# Tuning a minibinder against a Vibrio leucine-rich repeat protein

Our target was a leucine-rich repeat domain-containing protein from Vibrio, possibly a single domain of it.

Target: MTNKVRTLTLSDVEFDSQSGEIVTYTSGYKNIIIPERLGGSPVNAIGSKAFCSKKITLLVMPDTLTTIGESAFSFNHLTTVIFPKSVCSIGEFAFSNNGLTSISLPQGLTKIYGAAFAMNDLTQLEIPNSVEHIGDFAFEGNRLKTLTLPNSVTFIDEGAFADNALESVVISESVTHIGNGAFVCNQLVNVVVPQSIVSLDEYAFDAGVKVTDG

Starting minibinder: MSKYTLKPIFLGKDDDSYWFMLRVYKKNGKFVRTYLMVVTKDDGGGYSVTLKSPKTDEEYTFTLKFSGDPDEVDDEVLEDLEEFIKKLLEEQ

Modelled complex:
């Protein structure tokens, strides 16, 4: 039963047909396909906490989906997520506390919201060239060993890469702000910060890390 | 009194458990670490609080009394949490 893939129907959710939002998941299937339409209406959004703590192990999202709300899939057992290209908003904590080992982010994202992928098992990460802002704790508590930021990123917020296994980071020349604790609890020895820096928090790196200007 | 400022962030609940990320800062604003905090009702009218460190898989469990629904951490509970955090960090 629980290993069978379930394409969701109106009986599995509270759905707002006017907005196209799944408000709440009310079933217990762990391997789910969210359909493009429910009751004749397109599925455009996943509501805040809609699938929070539902023991989801497999998730397929529809090409109609544009927004994923705050904590929408937090505290599940997801190991991979493939985002439809239509997704342009992933809310705070949306995939926090899963077992994600890899993700493929949609190319249209401009911001990664706070803690969206916190407390996962990511070992590698490709941030889309459209992303300008990496929100607070966005990738906290993962397993990243290296990180290369795209030239679009200007803002790395508080704790964004805290508690990883980083041995090196390449901070792109566009970065102007690095927040409190952004790279603490890592394994960095030396970091080169770009000339574009406007604000570097004094606690951005672990004590003893040698910070030099690029 | 405490060297630490705690910021609990309620993430949600299932059955009898309430889930938080507990951010720990020094009074000067320095971010220290985050614990996963799980609050579960116990049989004595209190709540069992488990703090899990993300890096070591270590868990620390103790009992606190909440005056209301645990999804709001009031000042009295914060003071108790600060005392336990102080013990954890100073005994490391």
């Amino acid at each position: 039963m629980t290993n069978k893939v379930r394409t969701l129907t109106l009986s599995d959710v509270e759905f707002d047909s006017q907005s196209g939002e799944i408000v709440t998941y009310t079933s217990g299937y762990k391997n789910i396909i969210i359909p493009e339409r429910l009751g004749g209406s397109p599925v455009n959004a996943i509501g805040s906490k809609a699938f929070c703590s539902k023991k989801i192990t497999l998730l397929v999202m529809p090409d109609t989906l544009t927004t994923i709300g705050e904590s929408a899939f937090s505290f599940n057992h997801l190991t991979t997520v493939i985002f439809p290209k239509s997704v342009c908003s992933i809310g705070e904590f949306a995939f926090s506390n899963n077992g994600l080992t890899s993700i493929s982010l949609p190319q249209g994202l401009t911001k990664i919201y706070g803690a969206a992928f916190a407390m996962n098992d990511l070992t590698q990460l490709e941030i889309p060239n459209s992303v300008e802002h990496i929100g607070d704790f966005a990738f906290e508590g993962n397993r990243l060993k290296t990180l290369t930021l795209p030239n679009s990123v200007t803002f790395i917020d508080e704790g964004a890469f805290a508690d990883n296994a980083l041995e090196s980071v390449v901070i792109s020349e566009s970065v102007t702000h690095i927040g409190n604790g952004a790279f603490v609890c890592n394994q960095l020895v030396n970091v080169v910060v770009p000339q574009s820096i406007v604000s570097l928090d004094e606690y951005a790196f672990d004590a003893g890390v040698k910070v030099t200007d690029g | 009194m405490s060297k630490y400022t705690l910021k609990p962030i309620f993430l949600g609940k299932d059955d009898d458990s309430y889930w938080f990320m507990l951010r720990v800062y020094k009074k000067n604003g320095k971010f220290v670490r985050t614990y996963l905090m799980v609050v579960t009702k116990d049989d004595g009218g209190g709540y069992s609080v488990t703090l899990k460190s993300p890096k070591t898989d270590e868990e620390y469990t103790f009992t606190l009394k909440f005056s209301g629904d645990p999804d709001e951490v009031d000042d009295e509970v914060l003071e108790d949490l600060e005392e336990f955090i102080k013990k954890l960090l100073e005994e490391q």

All structures and outcomes here came from computation, and no affinity was measured.

## 1. T34H and K55S

We began with binder Thr34, which packed against target Met119 and hydrogen-bonded to Glu140, and Lys55, which rested on target Asp163. The candidate scored far below the starting design and could not be placed reliably. Histidine may have been too bulky at 34, but either mutation could be responsible.

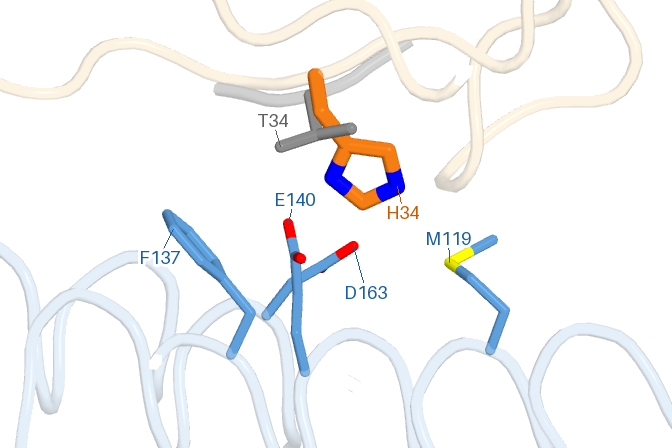
T34H near Met119 and Glu140, with the old side chain gray, the new one orange and target residues blue. Dashes in these pictures mark polar contacts in a single prediction; the text goes by what most predictions agree on, which may be fewer bonds.

## 2. D14N and K30L

Binder Asp14 grazed target Ser53, while Lys30 lay against target Tyr203. Replacing both was predicted to weaken binding. With no dependable model of the complex, the cause stayed open.

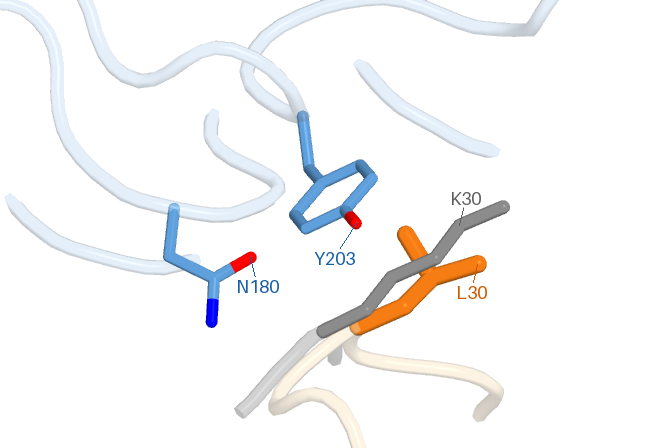
K30L with target Asn180 and Tyr203.

## 3. L11I and T34S

On the binder's first strand, Leu11 packed against target Phe75 and Phe93; on its third, Thr34 touched target Met119 and Glu140. This candidate ranked higher, and both mutations were carried forward. Ile11 kept the aromatic contacts and added a backbone hydrogen bond to target Ser71, perhaps because branched isoleucine suits a strand. Ser34 left Met119 but held Glu140.

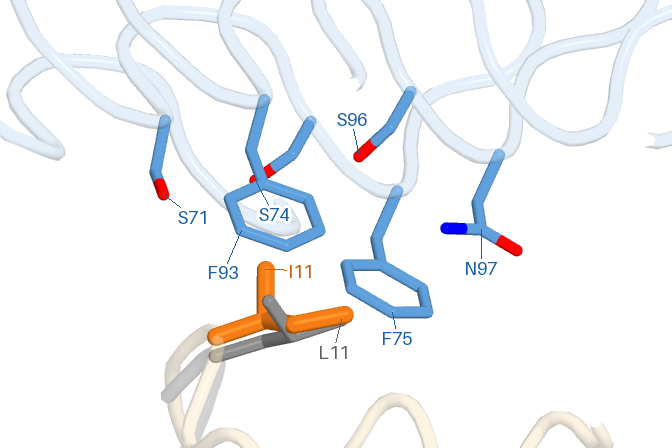
L11I among target Ser71, Phe75 and Phe93.

## 4. D14T and L36Y

Binder Asp14 now hydrogen-bonded to target Ser53, and Leu36 leaned on target Phe75. The pair of mutations ranked worse than the best design so far. Tyr36 reached target Asn97 as well, but Thr14 only brushed Ser53, so the lost bond may have outweighed the extra packing.

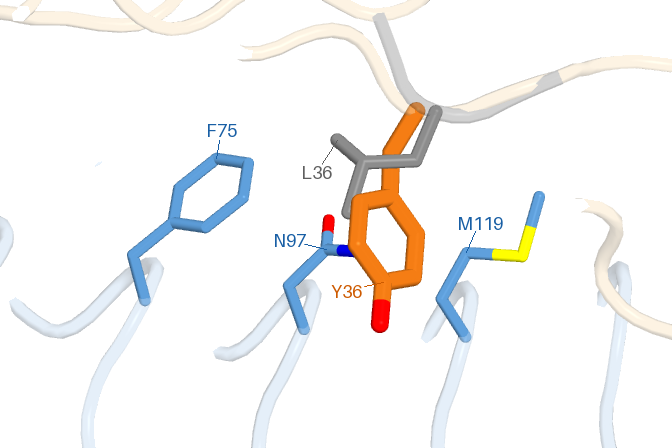
L36Y beside target Phe75 and Asn97.

## 5. Y25L, G29Y and P54V

Binder Tyr25 hydrogen-bonded to target Glu158, Gly29's backbone bonded to target Asn180, and Pro54 touched target Met119. Changing all three was predicted to impair binding severely, and no trustworthy arrangement emerged. Leucine lacks tyrosine's hydroxyl, and glycine and proline often shape loops, so any of them could have mattered.

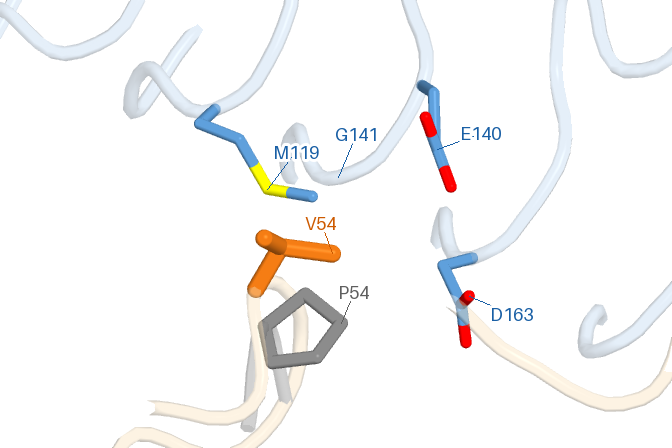
P54V, laid onto the earlier design's pose, near target Met119 and Asp163.

## 6. I11V, R23G and K30R

Binder Ile11 met target Ser71, Phe75 and Phe93, Arg23 lay on target Phe137, and Lys30 on target Tyr203. The candidate scored below the best design so far. Val11 and Arg30 preserved their contacts, whereas Gly23 had no lasting ones. Glycine, which also tends to destabilize strands, was a plausible culprit.

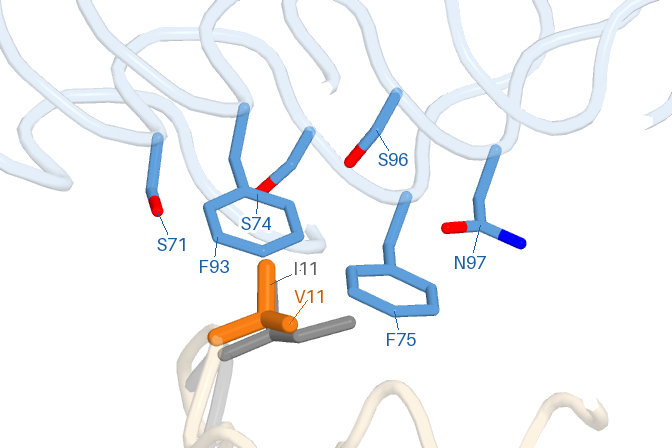
I11V facing target Ser71, Phe75 and Phe93.

## 7. K13S, W19F and K55H

Binder Lys13 had no stable partner, Trp19 packed on target Phe75, and Lys55 reached target Asp163, Asn164 and Cys185. Together these mutations were predicted to strengthen binding, and all were kept.

Ser13 skimmed target Cys52, and Phe19 touched target Ser53 as well as Phe75. His55 moved to another target loop, hydrogen-bonding to Arg143 and the backbone of Gly141 and Asn142. Its ring can both donate and accept hydrogen bonds, which may suit that polar site, though its contribution was not isolated.

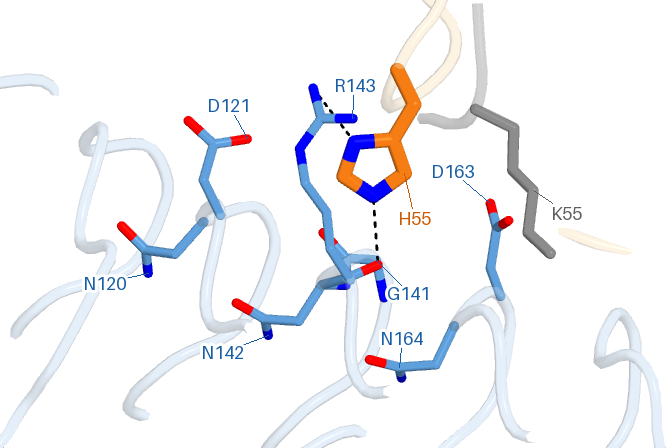
K55H with target Gly141, Asn142, Arg143 and Asp163.

## 8. I11H and M21L

Binder Ile11 sat against target Phe75 and Phe93, and Met21, on the second strand, against Phe93 and Met119. This candidate ranked much lower. Both new residues kept the same partners, so contacts did not explain the drop. Polar histidine may have fitted poorly between the phenylalanines.

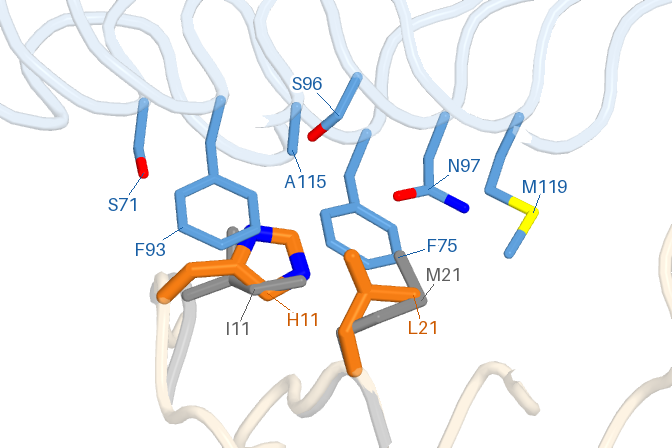
I11H and M21L around target Phe75, Phe93 and Met119.

## 9. I9L and D14T

Binder Ile9 packed on target Phe93, and Asp14 bonded to target Ser53. The result scored below the best design so far. Leu9 still reached Phe93, but Thr14 again lost the hydrogen bond, a possible shared cause with candidate 4.

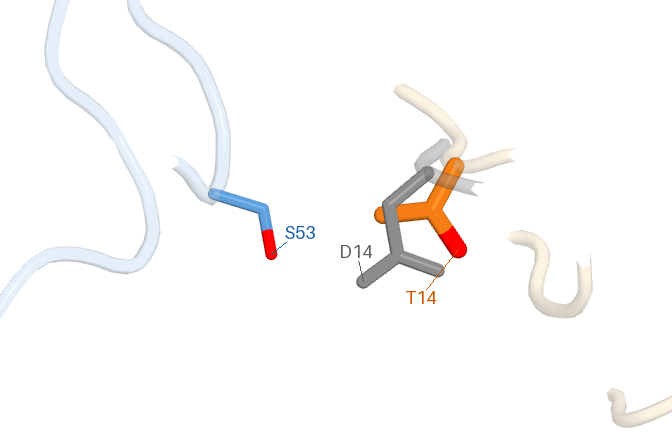
D14T next to target Ser53.

## 10. I11L and D14T

Here binder Ile11, with its backbone bond to target Ser71, reverted to leucine, while Asp14, partner of target Ser53, became threonine. The candidate ranked far worse. Leu11 still touched both phenylalanines, but the bonds to Ser71 and Ser53 disappeared. Since the other D14T candidates fell less, isoleucine at 11 probably mattered.

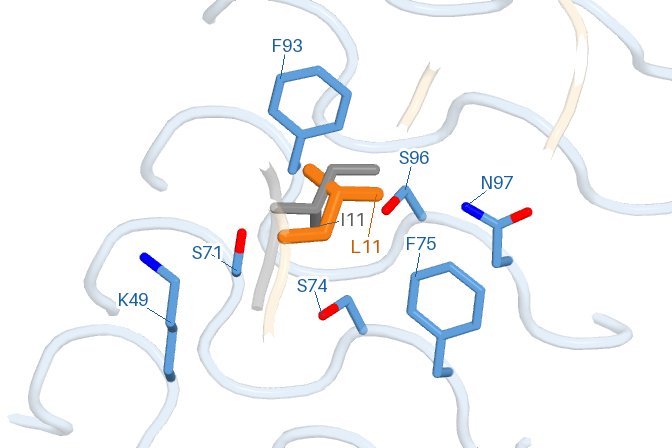
I11L near target Ser71, Phe75 and Phe93.

## 11. I9A, R23W and F31G

Binder Ile9 touched target Phe93, Arg23 formed a salt bridge with target Glu140, and Phe31 covered target Phe137, Gly181 and Val184. Predicted binding weakened sharply, leaving no credible model of the complex. Stripping away two hydrophobic side chains was a likely reason, although the bulky tryptophan could also have interfered.

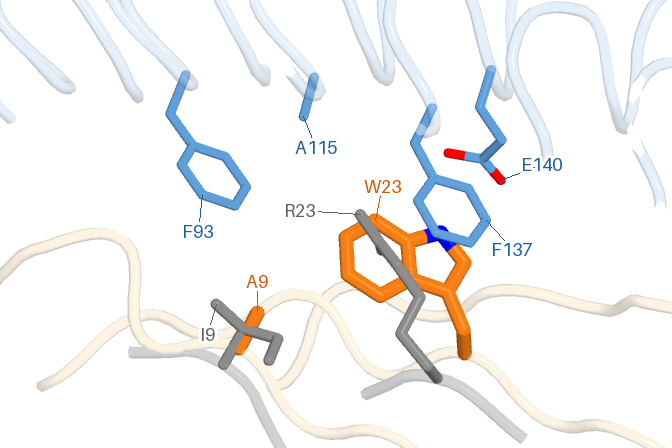
R23W and I9A with target Phe93, Phe137 and Glu140.

## 12. M21D and K30R

Binder Met21 contacted target Phe93 and Met119, and Lys30 contacted target Tyr203. The candidate ranked about level with the best design so far and was not adopted. Arg30 stayed on Tyr203. Asp21 lost Met119 and approached the like-charged target Glu140, but a new salt bridge from binder Arg23 to target Asp136 may have compensated.

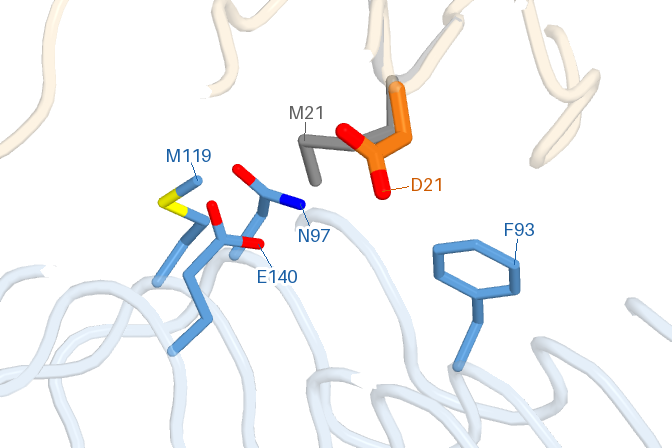
M21D near target Phe93, Met119 and Glu140.

## 13. F19Y and S34T

Binder Phe19 rested on target Ser53 and Phe75, while Ser34 bonded to target Glu140. Enlarging both was predicted to impair binding. Yet Tyr19 gained a hydrogen bond to Ser53, and Thr34 added packing on target Met119 and Glu140. Binder Pro54 lost target Gly141, so threonine's methyl may have nudged the neighboring loop.

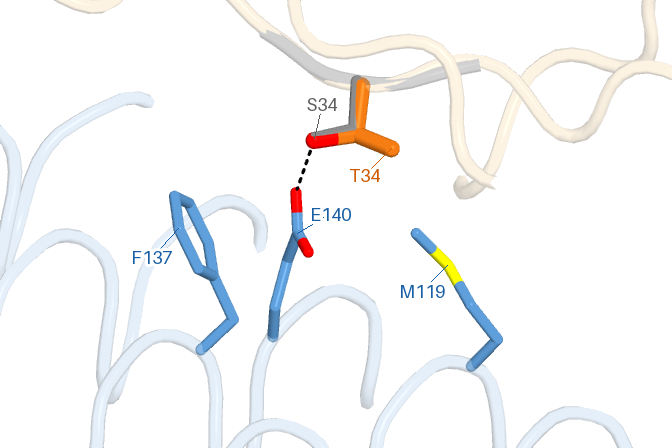
S34T beside target Met119 and Glu140.

## 14. R23L and R33Q

Binder Arg23 packed on target Phe137 and paired with Glu140, which binder Arg33 scarcely reached. The ranking was essentially unchanged, so neither mutation was kept. Leu23 retained Phe137, and Gln33 made no persistent contact. Packing at 23 therefore seemed more important than charge.

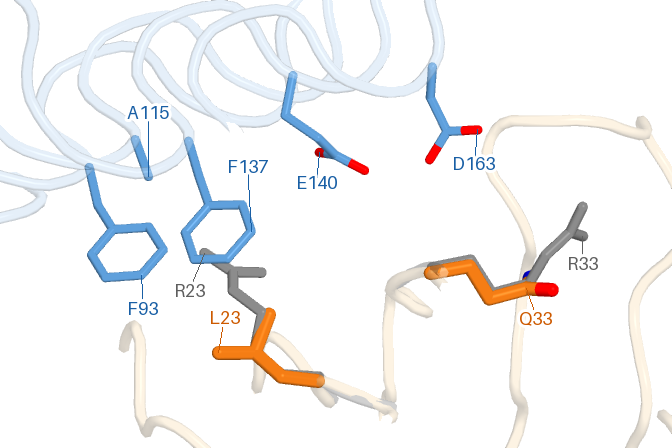
R23L and R33Q near target Phe137 and Glu140.

## 15. F19Y, M21D and K30R

This candidate repeated the mutations of binder Met21 (on target Phe93 and Met119) and Lys30 (on target Tyr203), and added that of Phe19 (on target Ser53 and Phe75). It scored on a par with the best design so far, which stayed. Tyr19 touched only Phe75. Comparison with candidate 12 suggested that F19Y was nearly neutral, pointing to S34T as the liability in candidate 13.

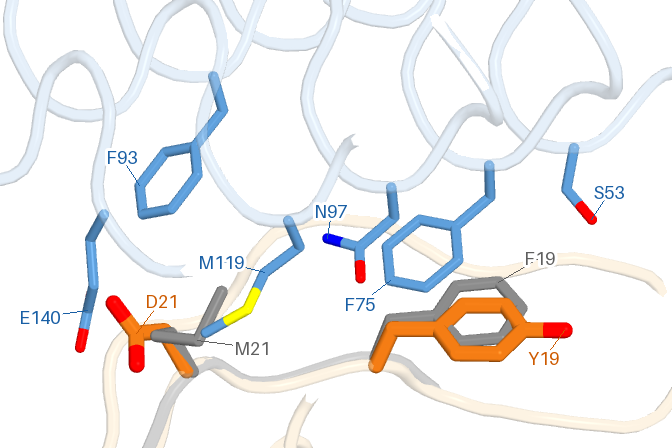
M21D and F19Y with target Ser53, Phe75, Phe93 and Glu140.

## 16. I11Y and P54H

Binder Ile11 lay against target Phe75 and Phe93, and Pro54 against target Met119 and Gly141. Predicted binding hardly changed, and we kept neither mutation. Tyr11 held the backbone bond to target Ser71, trading Phe75 for Ser74 and a hydrogen bond to Asn97. His54 bonded to the target backbone at Asn120 and Gly141, while binder His55 lost target Asn142. Gains and losses may have cancelled.

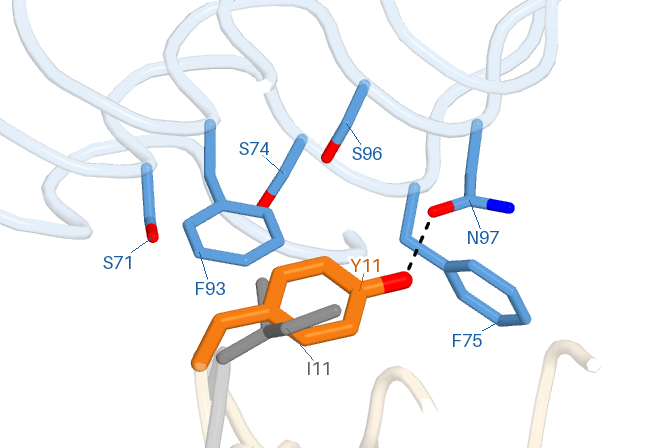
I11Y among target Ser71, Ser74, Phe93 and Asn97.

## 17. D14N, F19L and Y25L

Binder Asp14 and Phe19 both touched target Ser53, and Tyr25 bonded to target Glu158. This combination scored far below the best design so far. Asn14 kept its contacts, but Leu19 lost Ser53, Leu25 nearly left Glu158, and binder Phe31 lost its backbone bond to target Asn180. Removing the aromatic rings probably loosened the fit.

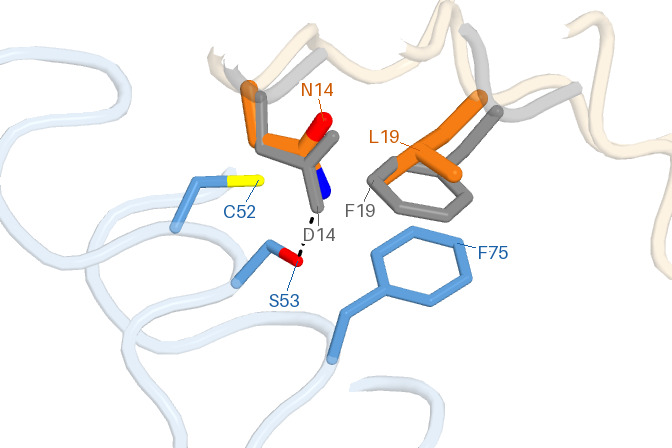
F19L and D14N near target Cys52, Ser53 and Phe75.

## 18. L36S and S53R

Binder Leu36 packed on target Phe75, while the binder's own Ser53, in a loop, had no regular partner. The candidate ranked better, and both mutations were retained. Ser36 hydrogen-bonded to target Asn97, Arg53 formed a salt bridge with target Asp163, and binder His55 gained bonds to target Asn120 and Asp121. Better polar pairing was the likely reason, though neither mutation was tested alone.

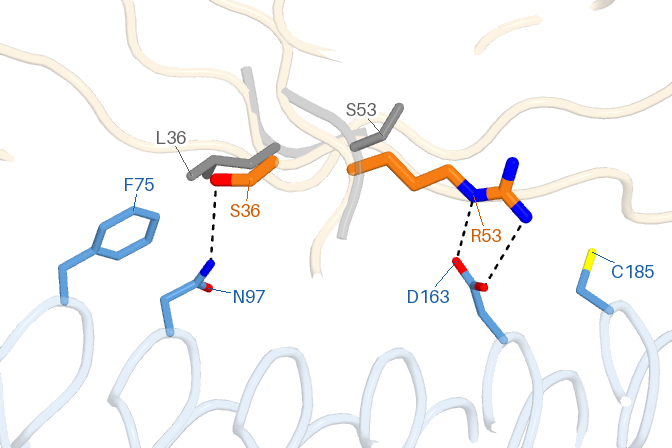
L36S and S53R with target Phe75, Asn97 and Asp163.

## What the predictions favor

Candidate 18 was the best overall, ranking far above the start with a confidently predicted interface. It carried L11I, K13S, W19F, T34S, L36S, S53R and K55H.

Final minibinder: MSKYTLKPIFIGSDDDSYFFMLRVYKKNGKFVRSYSMVVTKDDGGGYSVTLKRPHTDEEYTFTLKFSGDPDEVDDEVLEDLEEFIKKLLEEQ

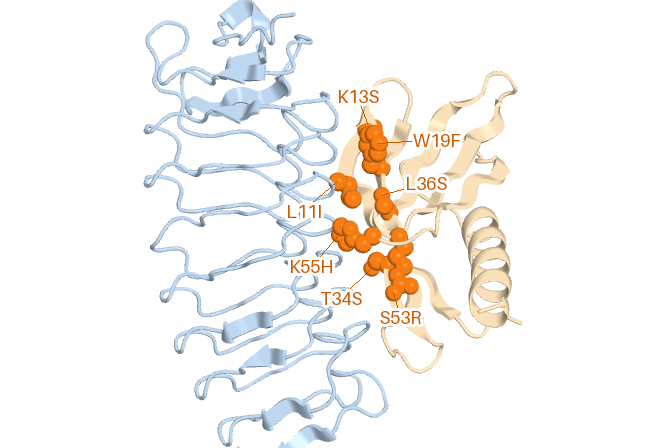
The final complex, target pale blue and binder pale orange, with side chains that differ from the start as orange spheres.

The predictions favored hydrophobic cover for the target's exposed phenylalanines: binder Ile9, Ile11 and an aromatic residue at 19 over Phe75 and Phe93, with Phe31 and a substantial side chain at 23 over Phe137. Position 21 was more forgiving than its packing suggested, and 30 accepted lysine or arginine.

Around that core, they favored matched polar groups: binder Asp14 for target Ser53, Tyr25 for Glu158, small serines at 34 and 36 for Glu140 and Asn97, Arg53 for Asp163, and His55 for the loops around Asp121 and Arg143.

Candidates ranked lower with leucine or histidine at binder position 11, threonine or asparagine at 14, glycine at 23 or 31, leucine at 25, or anything larger than serine at 34. Because mutations always came in groups, these are tentative things to avoid, and extra contacts alone did not guarantee stronger predicted binding.